Mutating a nanobody against an NADPH-dependent FMN reductase-like protein

A phenylalanine on one of the target's helices offered a broad, nonpolar ring for a binder to gather around, with several alanines and an arginine and a glutamate nearby. The target was an NADPH-dependent FMN reductase-like domain-containing protein from Actinomycetota, and the binder was a nanobody of 120 residues. Every structure and binding outcome here is a computed prediction, and none was measured.

Target sequence: MLALYASPRKKGNTAILLDELVAGAGEAGLEATVFHVASMDIRPCRECNACYEDGKCVQNDDMQQIYPHLAAARVVAMAAPVFSMNICAQAKALIDRCQCLWSARYVLKQTPVDPAFEAVRGGFFISCCGRDAPETFDCTRPTMAYFFYIIQVGGWESLTFAAVDEAGAIRRVPGALESAHDSGRSIES

Starting nanobody: EVQLVESGGGLVQPGRSLTLSCAASGFTVSKSLMGWYRQAPGKQRELVAAIFRRKIGAIDSVRGRFTISRDNAKNSIYLQMNSLRPEDTALYYCARYKNSGNLYISNAYWGQGTQVTVSS

Structure prediction before any mutation:
């Protein structure tokens, strides 16, 4: 599993939920490769189009550590809080840096992931917002759908919790941690 | 010791059907990421279809014609190939991934392959 922690707070509610997902997956025999995205030097895409030549981004930053796992992992999970009605900037910068995978597929007619694997790959989106308004996640849906599409993940699920404000508040939401843990265990069933 | 034994290949006319079988030992097929690969003369080996748990996938050129399946009691996977075309001519390999989390081809065990030849 590739586990992407995009929250700037390592002890934040989305990080707590992803820890439970990773623990459940580990009990099912699926080890995780973990990246704390907010602590990495991941610069935004500059729209330079250099990736049209070989399907690779020319920016030599910490995103280069993640690219191999985006293609090789059977399961990709991203935990990102809602900031300003969408995923946090740290997650969006990572997603925008996947433009080179679009170039590989559509400009170069390559398949970074074998097409027969798309249907057996899985994705998970974990998010929280402070407002007691579940529609706060509406803008995250097309953003995350595009992310999983461009990395060739054939299906994905979400765990989203509204009205979760302070760090650690997710621990007091009945069944939330259990749901994340059980989702992790079920990845291999 | 992991072993994969492919069978069911042969010479057939275009439009006919074949069923390939892969008998597995040394691991449980129902808990493994498995696939069928093919290699045509002068071409690179390509993944044709994959199975993991309840999920199956196939490449676009065989979608609707080829079906991957699993028999847990026989610890085997199958490739049902219908409406065969000359471009399906290849050596077909059964593959098992060493772990279900890593899709690199270097992490696969291979069988010996079974030849499928589609010719009029």
């Amino acid at each position: 599993m590739l586990a992407l922690y995009a929250s700037p707070r390592k002890k934040g509610n989305t990080a707590i939920l992803l820890d439970e997902l990773v623990a459940g997956a580990g009990e099912a025999g699926l080890e995780a490769t973990v990246f704390h995205v907010a602590s990495m030097d991941i610069r935004p895409c500059r729209e330079c189009n250099a990736c049209y030549e070989d399907g690779k981004c020319v920016q030599n930053d910490d995103m280069q550590q993640i690219y191999p796992h985006l293609a090789a992992a059977r399961v990709v999970a991203m935990a990102a809080p809602v900031f300003s009605m969408n995923i946090c900037a740290q997650a969006k910068a990572l997603i925008d840096r996947c433009q080179c995978l679009w170039s590989a597929r559509y400009v170069l007619k390559q398949t970074p992931v074998d097409p027969a694997f798309e249907a057996v790959r899985g994705g998970f989106f974990i998010s929280c917002c402070g407002r007691d308004a579940p529609e706060t996640f509406d803008c995250t849906r097309p953003t995350m759908a595009y992310f999983f599409y461009i990395i060739q993940v054939g299906g994905w699920e979400s765990l989203t919790f509204a009205a979760v404000d302070e760090a650690g508040a997710i621990r007091r939401v009945p069944g939330a941690l259990e749901s994340a843990h059980d989702s992790g265990r079920s990845i291999e069933s | 010791e992991v072993q994969l034994v492919e069978s069911g290949g042969g010479l057939v006319q275009p439009g006919r059907s074949l069923t390939l079988s892969c008998a597995a030992s040394g691991f449980t097929v129902s808990k493994s990421l498995m696939g069928w690969y093919r290699q045509a003369p002068g071409k690179q080996r390509e993944l044709v279809a994959a199975i993991f748990r309840r999920k199956i996938g196939a490449i676009d050129s065989v979608r609707g014609r080829f079906t991957i399946s699993r028999d847990n009691a026989k610890n085997s996977i199958y490739l049902q190939m219908n409406s065969l075309r000359p471009e399906d001519t290849a050596l077909y390999y059964c593959a098992r991934y060493k772990n279900s989390g890593n899709l690199y081809i270097s992490n696969a065990y291979w069988g010996q392959g079974t030849q499928v030849t589609v010719s009029s």

Residues are numbered sequentially along each chain, not by an antibody scheme. At the start, the binder surrounded target Phe117 with framework residue Leu47 and with residues from its binding loops: Leu33 in CDR1, Ala50 in CDR2, and Tyr97 and Leu103 in CDR3. Binder Phe52, Arg53, Ser100 and Gly101 met the target loops carrying Arg74 and Glu188. Each round made one mutation in the working design, meaning the best variant so far, and was judged against it.

Lys55Asn, in CDR2, weakened predicted binding. The lysine had rested against target Ala119 and Val120, which the shorter asparagine hardly reached. Binder Leu33 also slipped off target Phe117, and binder Arg53 and Ser100 lost their hydrogen bonds to target Glu188. Lysine's long, flexible stem may have helped seat the loop, and it was retained.

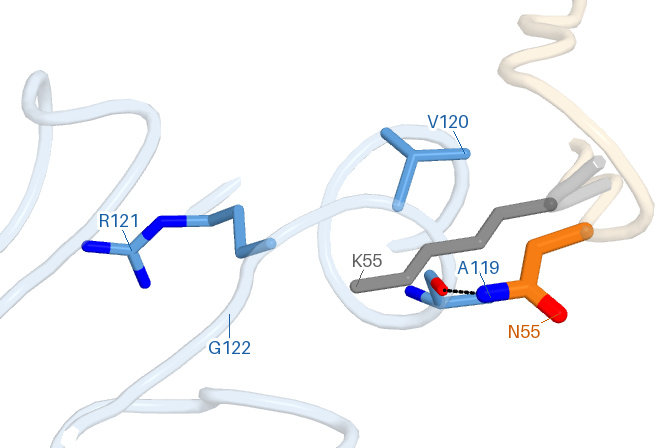
Lys55Asn near target Ala119 and Val120, with the old side chain in gray, the new one in orange and target residues in blue. These views use one predicted model apiece and draw its polar contacts as dashes; a bond that most other predictions lack is treated as absent in the text.

Consider Leu33Trp, in CDR1. It badly hurt predicted binding. Leucine had packed against target Phe117, but with tryptophan the complex could not be modelled reliably. Both side chains are hydrophobic, so the likelier problem was fitting a double ring into a space shared with other binder residues.

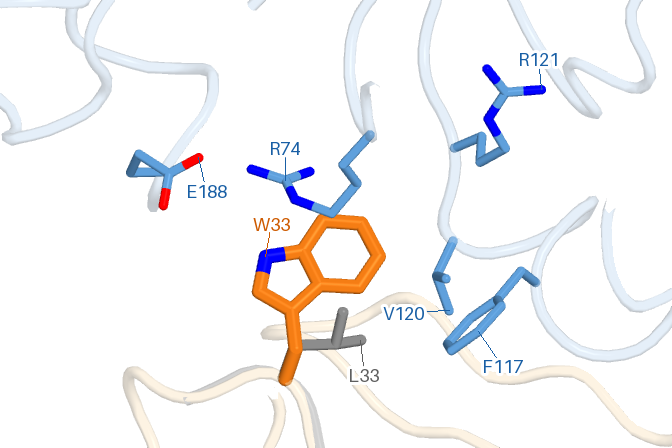
Leu33Trp laid onto the earlier design's pose, near target Phe117, Val120 and Arg74.

The outcome of Ile59Met, in CDR2, was a more stable predicted complex. Old and new side chains alike only grazed target Pro115 and Ala116, so the contacts did not explain the gain. Met59 entered the working design.

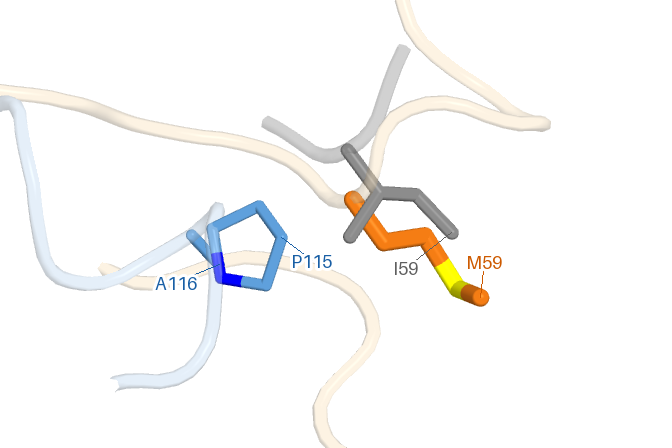
Ile59Met beside target Pro115 and Ala116.

Ala58Tyr, one position earlier, strengthened predicted binding. Despite its size, the tyrosine made only glancing contact with target Pro115 and Ala116, as the alanine had. Binder Lys55 also came near target Arg74, a pairing of positive charges that would ordinarily be unfavorable. Neither observation accounted for the improvement, but Tyr58 was carried forward with Met59.

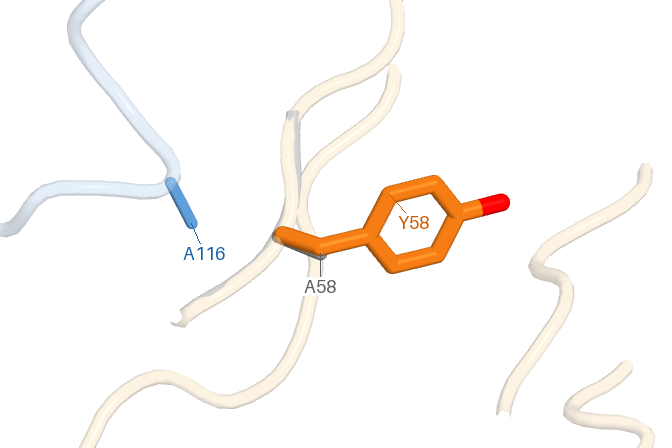
Ala58Tyr beside target Ala116.

Next came Asn102Val, in CDR3. It greatly hurt predicted binding. Both residues merely brushed target Ala72, but binder Tyr104 lost a hydrogen bond that it made in the working design to the backbone of target Pro68. Valine branches close to the main chain and adopts tight turns less readily than asparagine, so the cost may have come through the shape of the loop.

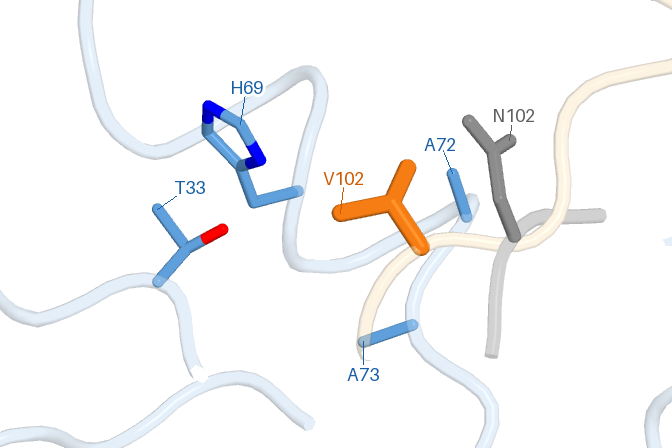
Asn102Val with target Thr33, His69, Ala72 and Ala73.

The result of Gly57Met, in CDR2, was a much less stable predicted complex. Glycine had lain at the fringe of target Ala116 and Ala119, and the methionine variant had no dependable placement on the target. A glycine with little contact can still matter, perhaps because there is no room for a side chain or because the backbone needs its unusual freedom.

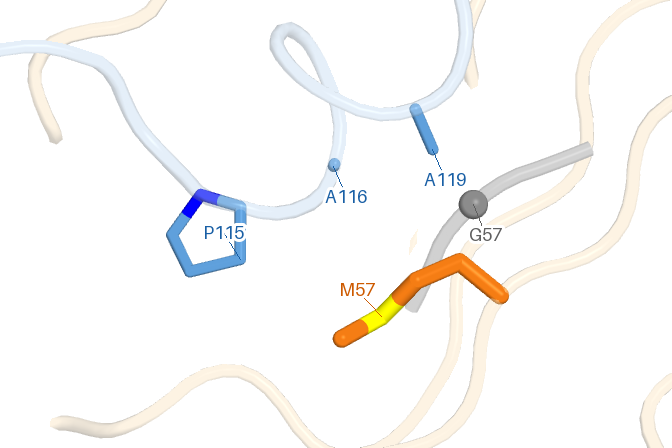
Gly57Met with target Pro115, Ala116 and Ala119.

Ser100Leu, in CDR3, sharply weakened predicted binding. The backbone hydrogen bond to target Arg74 survived, but serine's hydrogen bond to target Glu188 gave way to simple packing, and binder Leu103 lost contact with target Ala73. A hydroxyl can donate a hydrogen bond to a carboxylate, whereas leucine's side chain cannot, so the mutation probably left a charged group against a greasy surface.

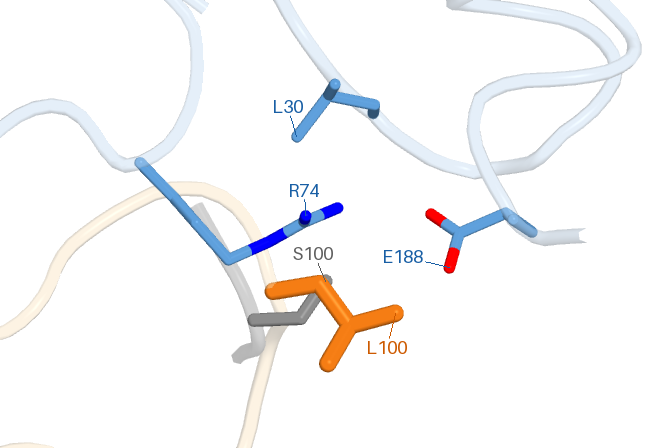
Ser100Leu with target Leu30, Arg74 and Glu188.

Take Phe52His, in CDR2. It did considerable harm to predicted binding. Phenylalanine had spanned target Arg74, Val120 and Glu188, while histidine kept only Glu188. Binder Ser100 also lost its hydrogen bonds to target Arg74 and Glu188. In exchange, binder Ala50 reached target Val120, the backbone of binder Lys98 bonded to target Arg74, and binder Lys55 no longer sat near that arginine, but these changes did not make up the loss. The smaller, more polar ring seemed a poor cover for the valine and the hydrocarbon stems of the charged residues.

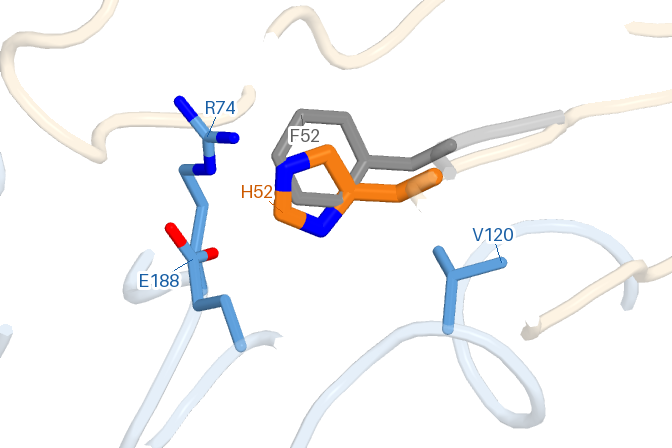
Phe52His among target Arg74, Val120 and Glu188.

The effect of Leu103Pro, in CDR3, was a large drop in the predicted stability of the complex. Leucine had nestled among target Ala72, Ala73, Arg74, Phe117 and Arg121, with a backbone-to-backbone hydrogen bond to Ala72. No trustworthy bound arrangement emerged for proline. Its ring removes the backbone NH and restricts the chain, so it probably could not reproduce leucine's fit.

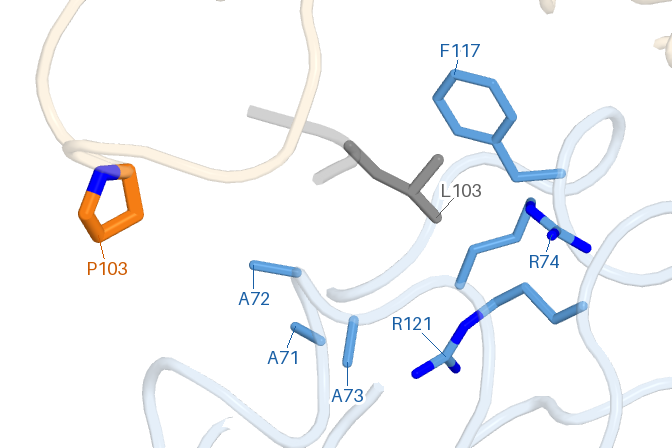
Leu103Pro laid onto the earlier design's pose, near target Ala72, Arg74, Phe117 and Arg121.

Asn102Ile, in CDR3, greatly weakened predicted binding. Although asparagine had only skimmed target Ala72, the variant could not be placed with confidence. Isoleucine shares valine's nonpolar, branched shape, and their similar results suggested that the loop relied on asparagine's polarity or backbone preferences.

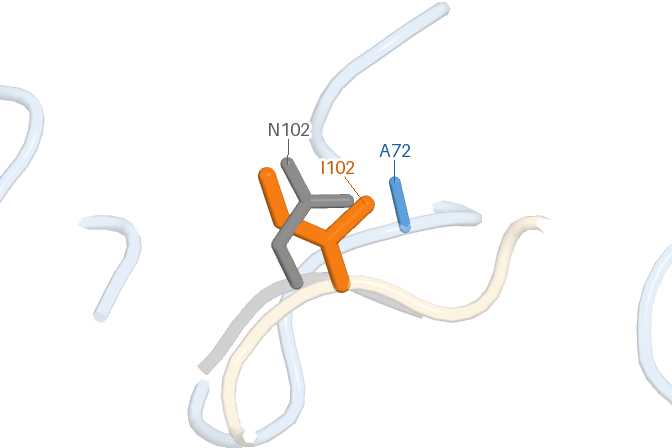
Asn102Ile beside target Ala72.

Now consider Gly57Ile, in CDR2. It severely hurt predicted binding. Where glycine had lightly touched target Ala116 and Ala119, the model was too uncertain to assign contacts to isoleucine. Flexible methionine and branched isoleucine had fared alike, which pointed to the loss of glycine itself as the likely cause.

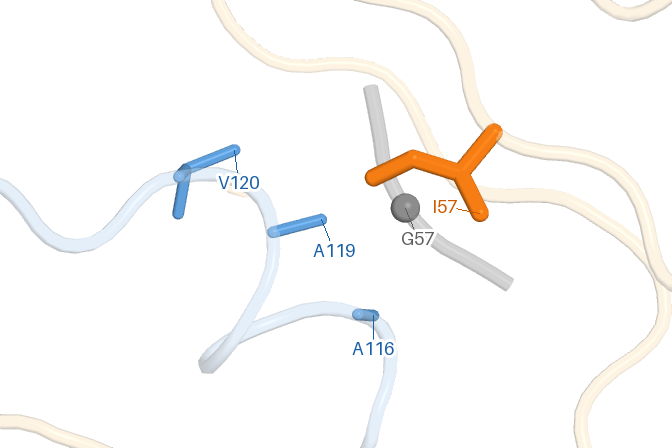
Gly57Ile with target Ala116, Ala119 and Val120.

The outcome of Leu103Tyr, in CDR3, was a far less stable predicted complex. No convincing binding mode replaced leucine's seat between target Phe117 and the target stretch from Ala72 to Arg74. Unlike proline, tyrosine retains a backbone NH, so that group alone was evidently insufficient, and side-chain shape probably mattered too.

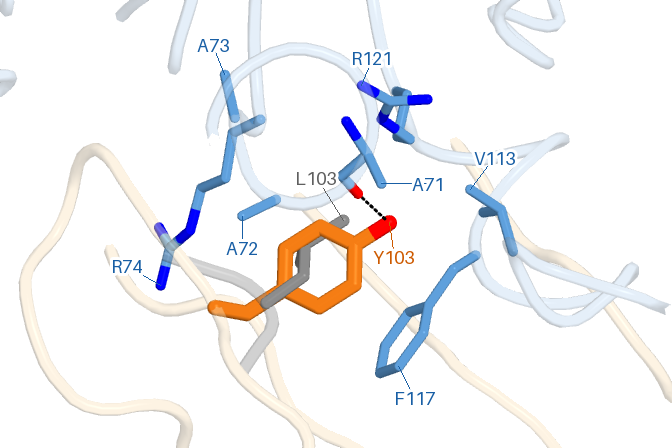
Leu103Tyr with target Ala72, Arg74, Val113, Phe117 and Arg121.

Lys55Phe, in CDR2, weakened predicted binding by a wide margin. In the working design, lysine packed on target Val120 while lying near the positive charge of target Arg74. A neutral, hydrophobic ring might have seemed a good trade, yet the variant had no reliable pose. Together with the asparagine result, this suggested that lysine's reach, flexibility or charge was worth more than any local repulsion cost.

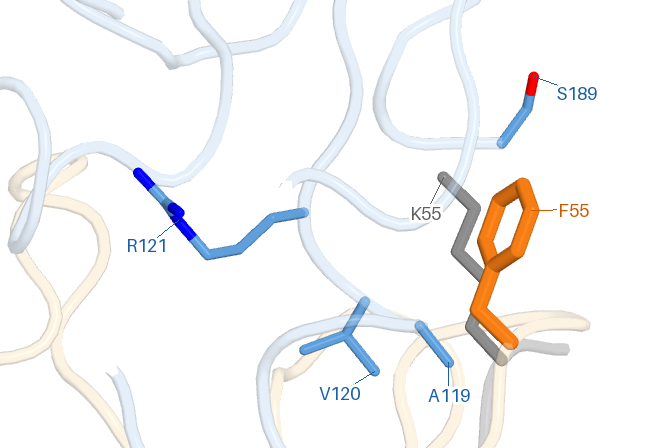
Lys55Phe with target Ala119, Val120, Arg121 and Ser189.

The next round brought Gly101Gln, in CDR3. It hurt predicted binding. The main-chain hydrogen bond with target Arg74 held, and glutamine added packing on target Leu30 and Glu31. Binder Ser100 gained packing on target Arg74, but binder Leu103 came away from target Ala73. Accommodating a side chain may have strained the loop by more than the extra contact repaid.

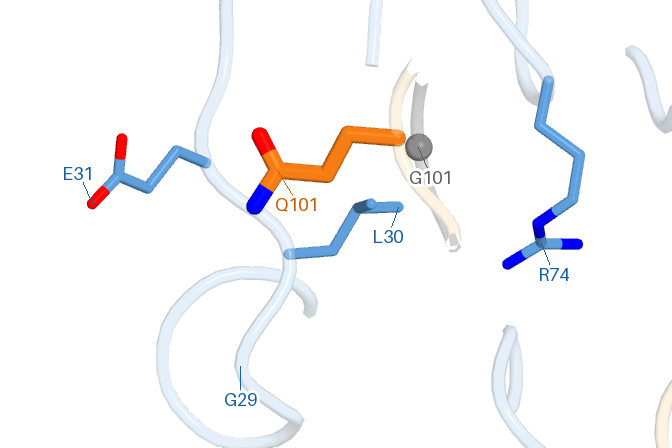
Gly101Gln with target Gly29, Leu30, Glu31 and Arg74.

The result of Gly101Phe, at the same position, was a strongly destabilized predicted complex. Glycine's backbone had paired with that of target Arg74, whereas the variant could not be positioned with any certainty. A rigid ring was presumably even harder than glutamine to fit where the chains ran so close.

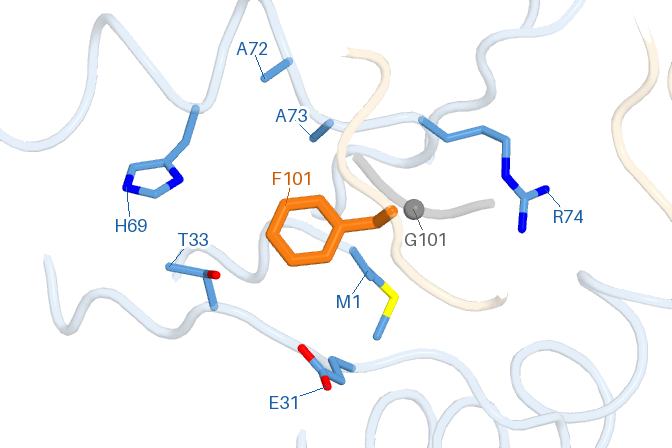
Gly101Phe with target Met1, Glu31, His69, Ala72 and Arg74.

Leu103Trp, in CDR3, severely weakened predicted binding. Leucine's hydrogen bond to target Ala72 and its packing around target Phe117 gave way to an uncertain model. Proline, tyrosine and tryptophan together implied a site that suited a medium-sized aliphatic side chain on an ordinary backbone.

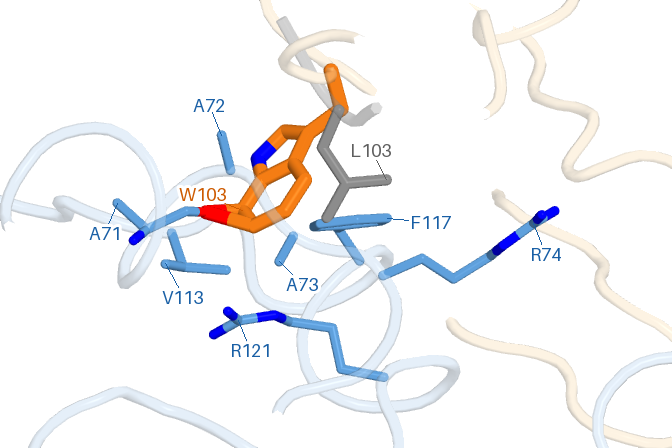
Leu103Trp with target Ala72, Arg74, Val113, Phe117 and Arg121.

Then came Tyr104Ser, also in CDR3. It helped predicted binding. Tyrosine had packed on target Ala72 and hydrogen-bonded to the backbone of target Pro68, while serine scarcely met Ala72. Losing contacts did not explain a gain, though a smaller residue may have let the loop settle more comfortably. Ser104 was kept.

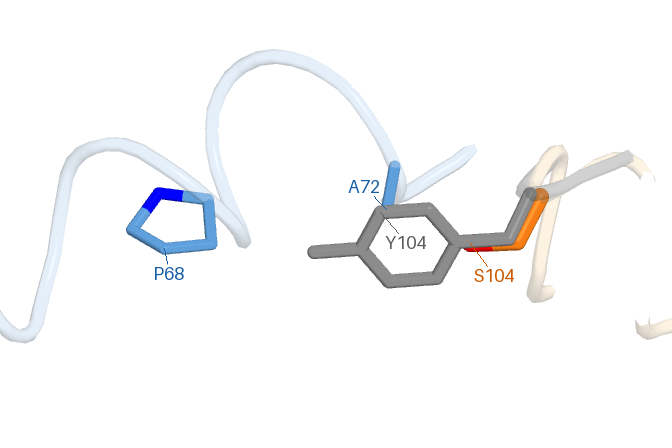
Tyr104Ser beside target Pro68 and Ala72.

The best design overall carried Ile59Met, Ala58Tyr and Tyr104Ser. Its predicted binding was far better than that of the start, and its interface was modelled with confidence, with the same main contacts as the starting nanobody.

Final nanobody: EVQLVESGGGLVQPGRSLTLSCAASGFTVSKSLMGWYRQAPGKQRELVAAIFRRKIGYMDSVRGRFTISRDNAKNSIYLQMNSLRPEDTALYYCARYKNSGNLSISNAYWGQGTQVTVSS

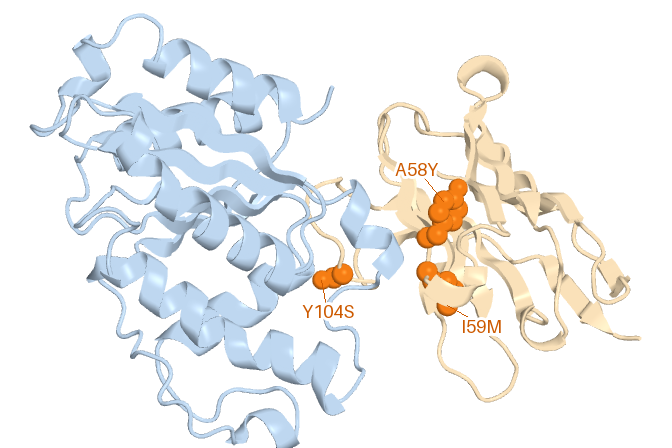
The whole final complex, with the target in pale blue, the binder in pale orange and the changed side chains Tyr58, Met59 and Ser104 as orange spheres.

The predictions favored a binder that enclosed target Phe117 in closely fitted hydrophobic side chains. That meant leucine at binder positions 33 and 103, avoiding large aromatics at either and proline at 103. Binder Leu47, Ala50 and Tyr97 completed the enclosure but were never varied. Around target Arg74, Val120 and Glu188, the preferred binder residues were Phe52 with its nonpolar ring, Ser100 with its hydrogen-bonding hydroxyl, and the long, flexible Lys55, alongside the untested Arg53.

The predictions also favored keeping binder Gly57, Gly101 and Asn102, probably for loop shape and close approach, and bulky or branched hydrophobic replacements there were especially costly. The room for improvement lay at the rim, where binder Tyr58, Met59 and Ser104 each improved predicted binding while making very little contact with the target.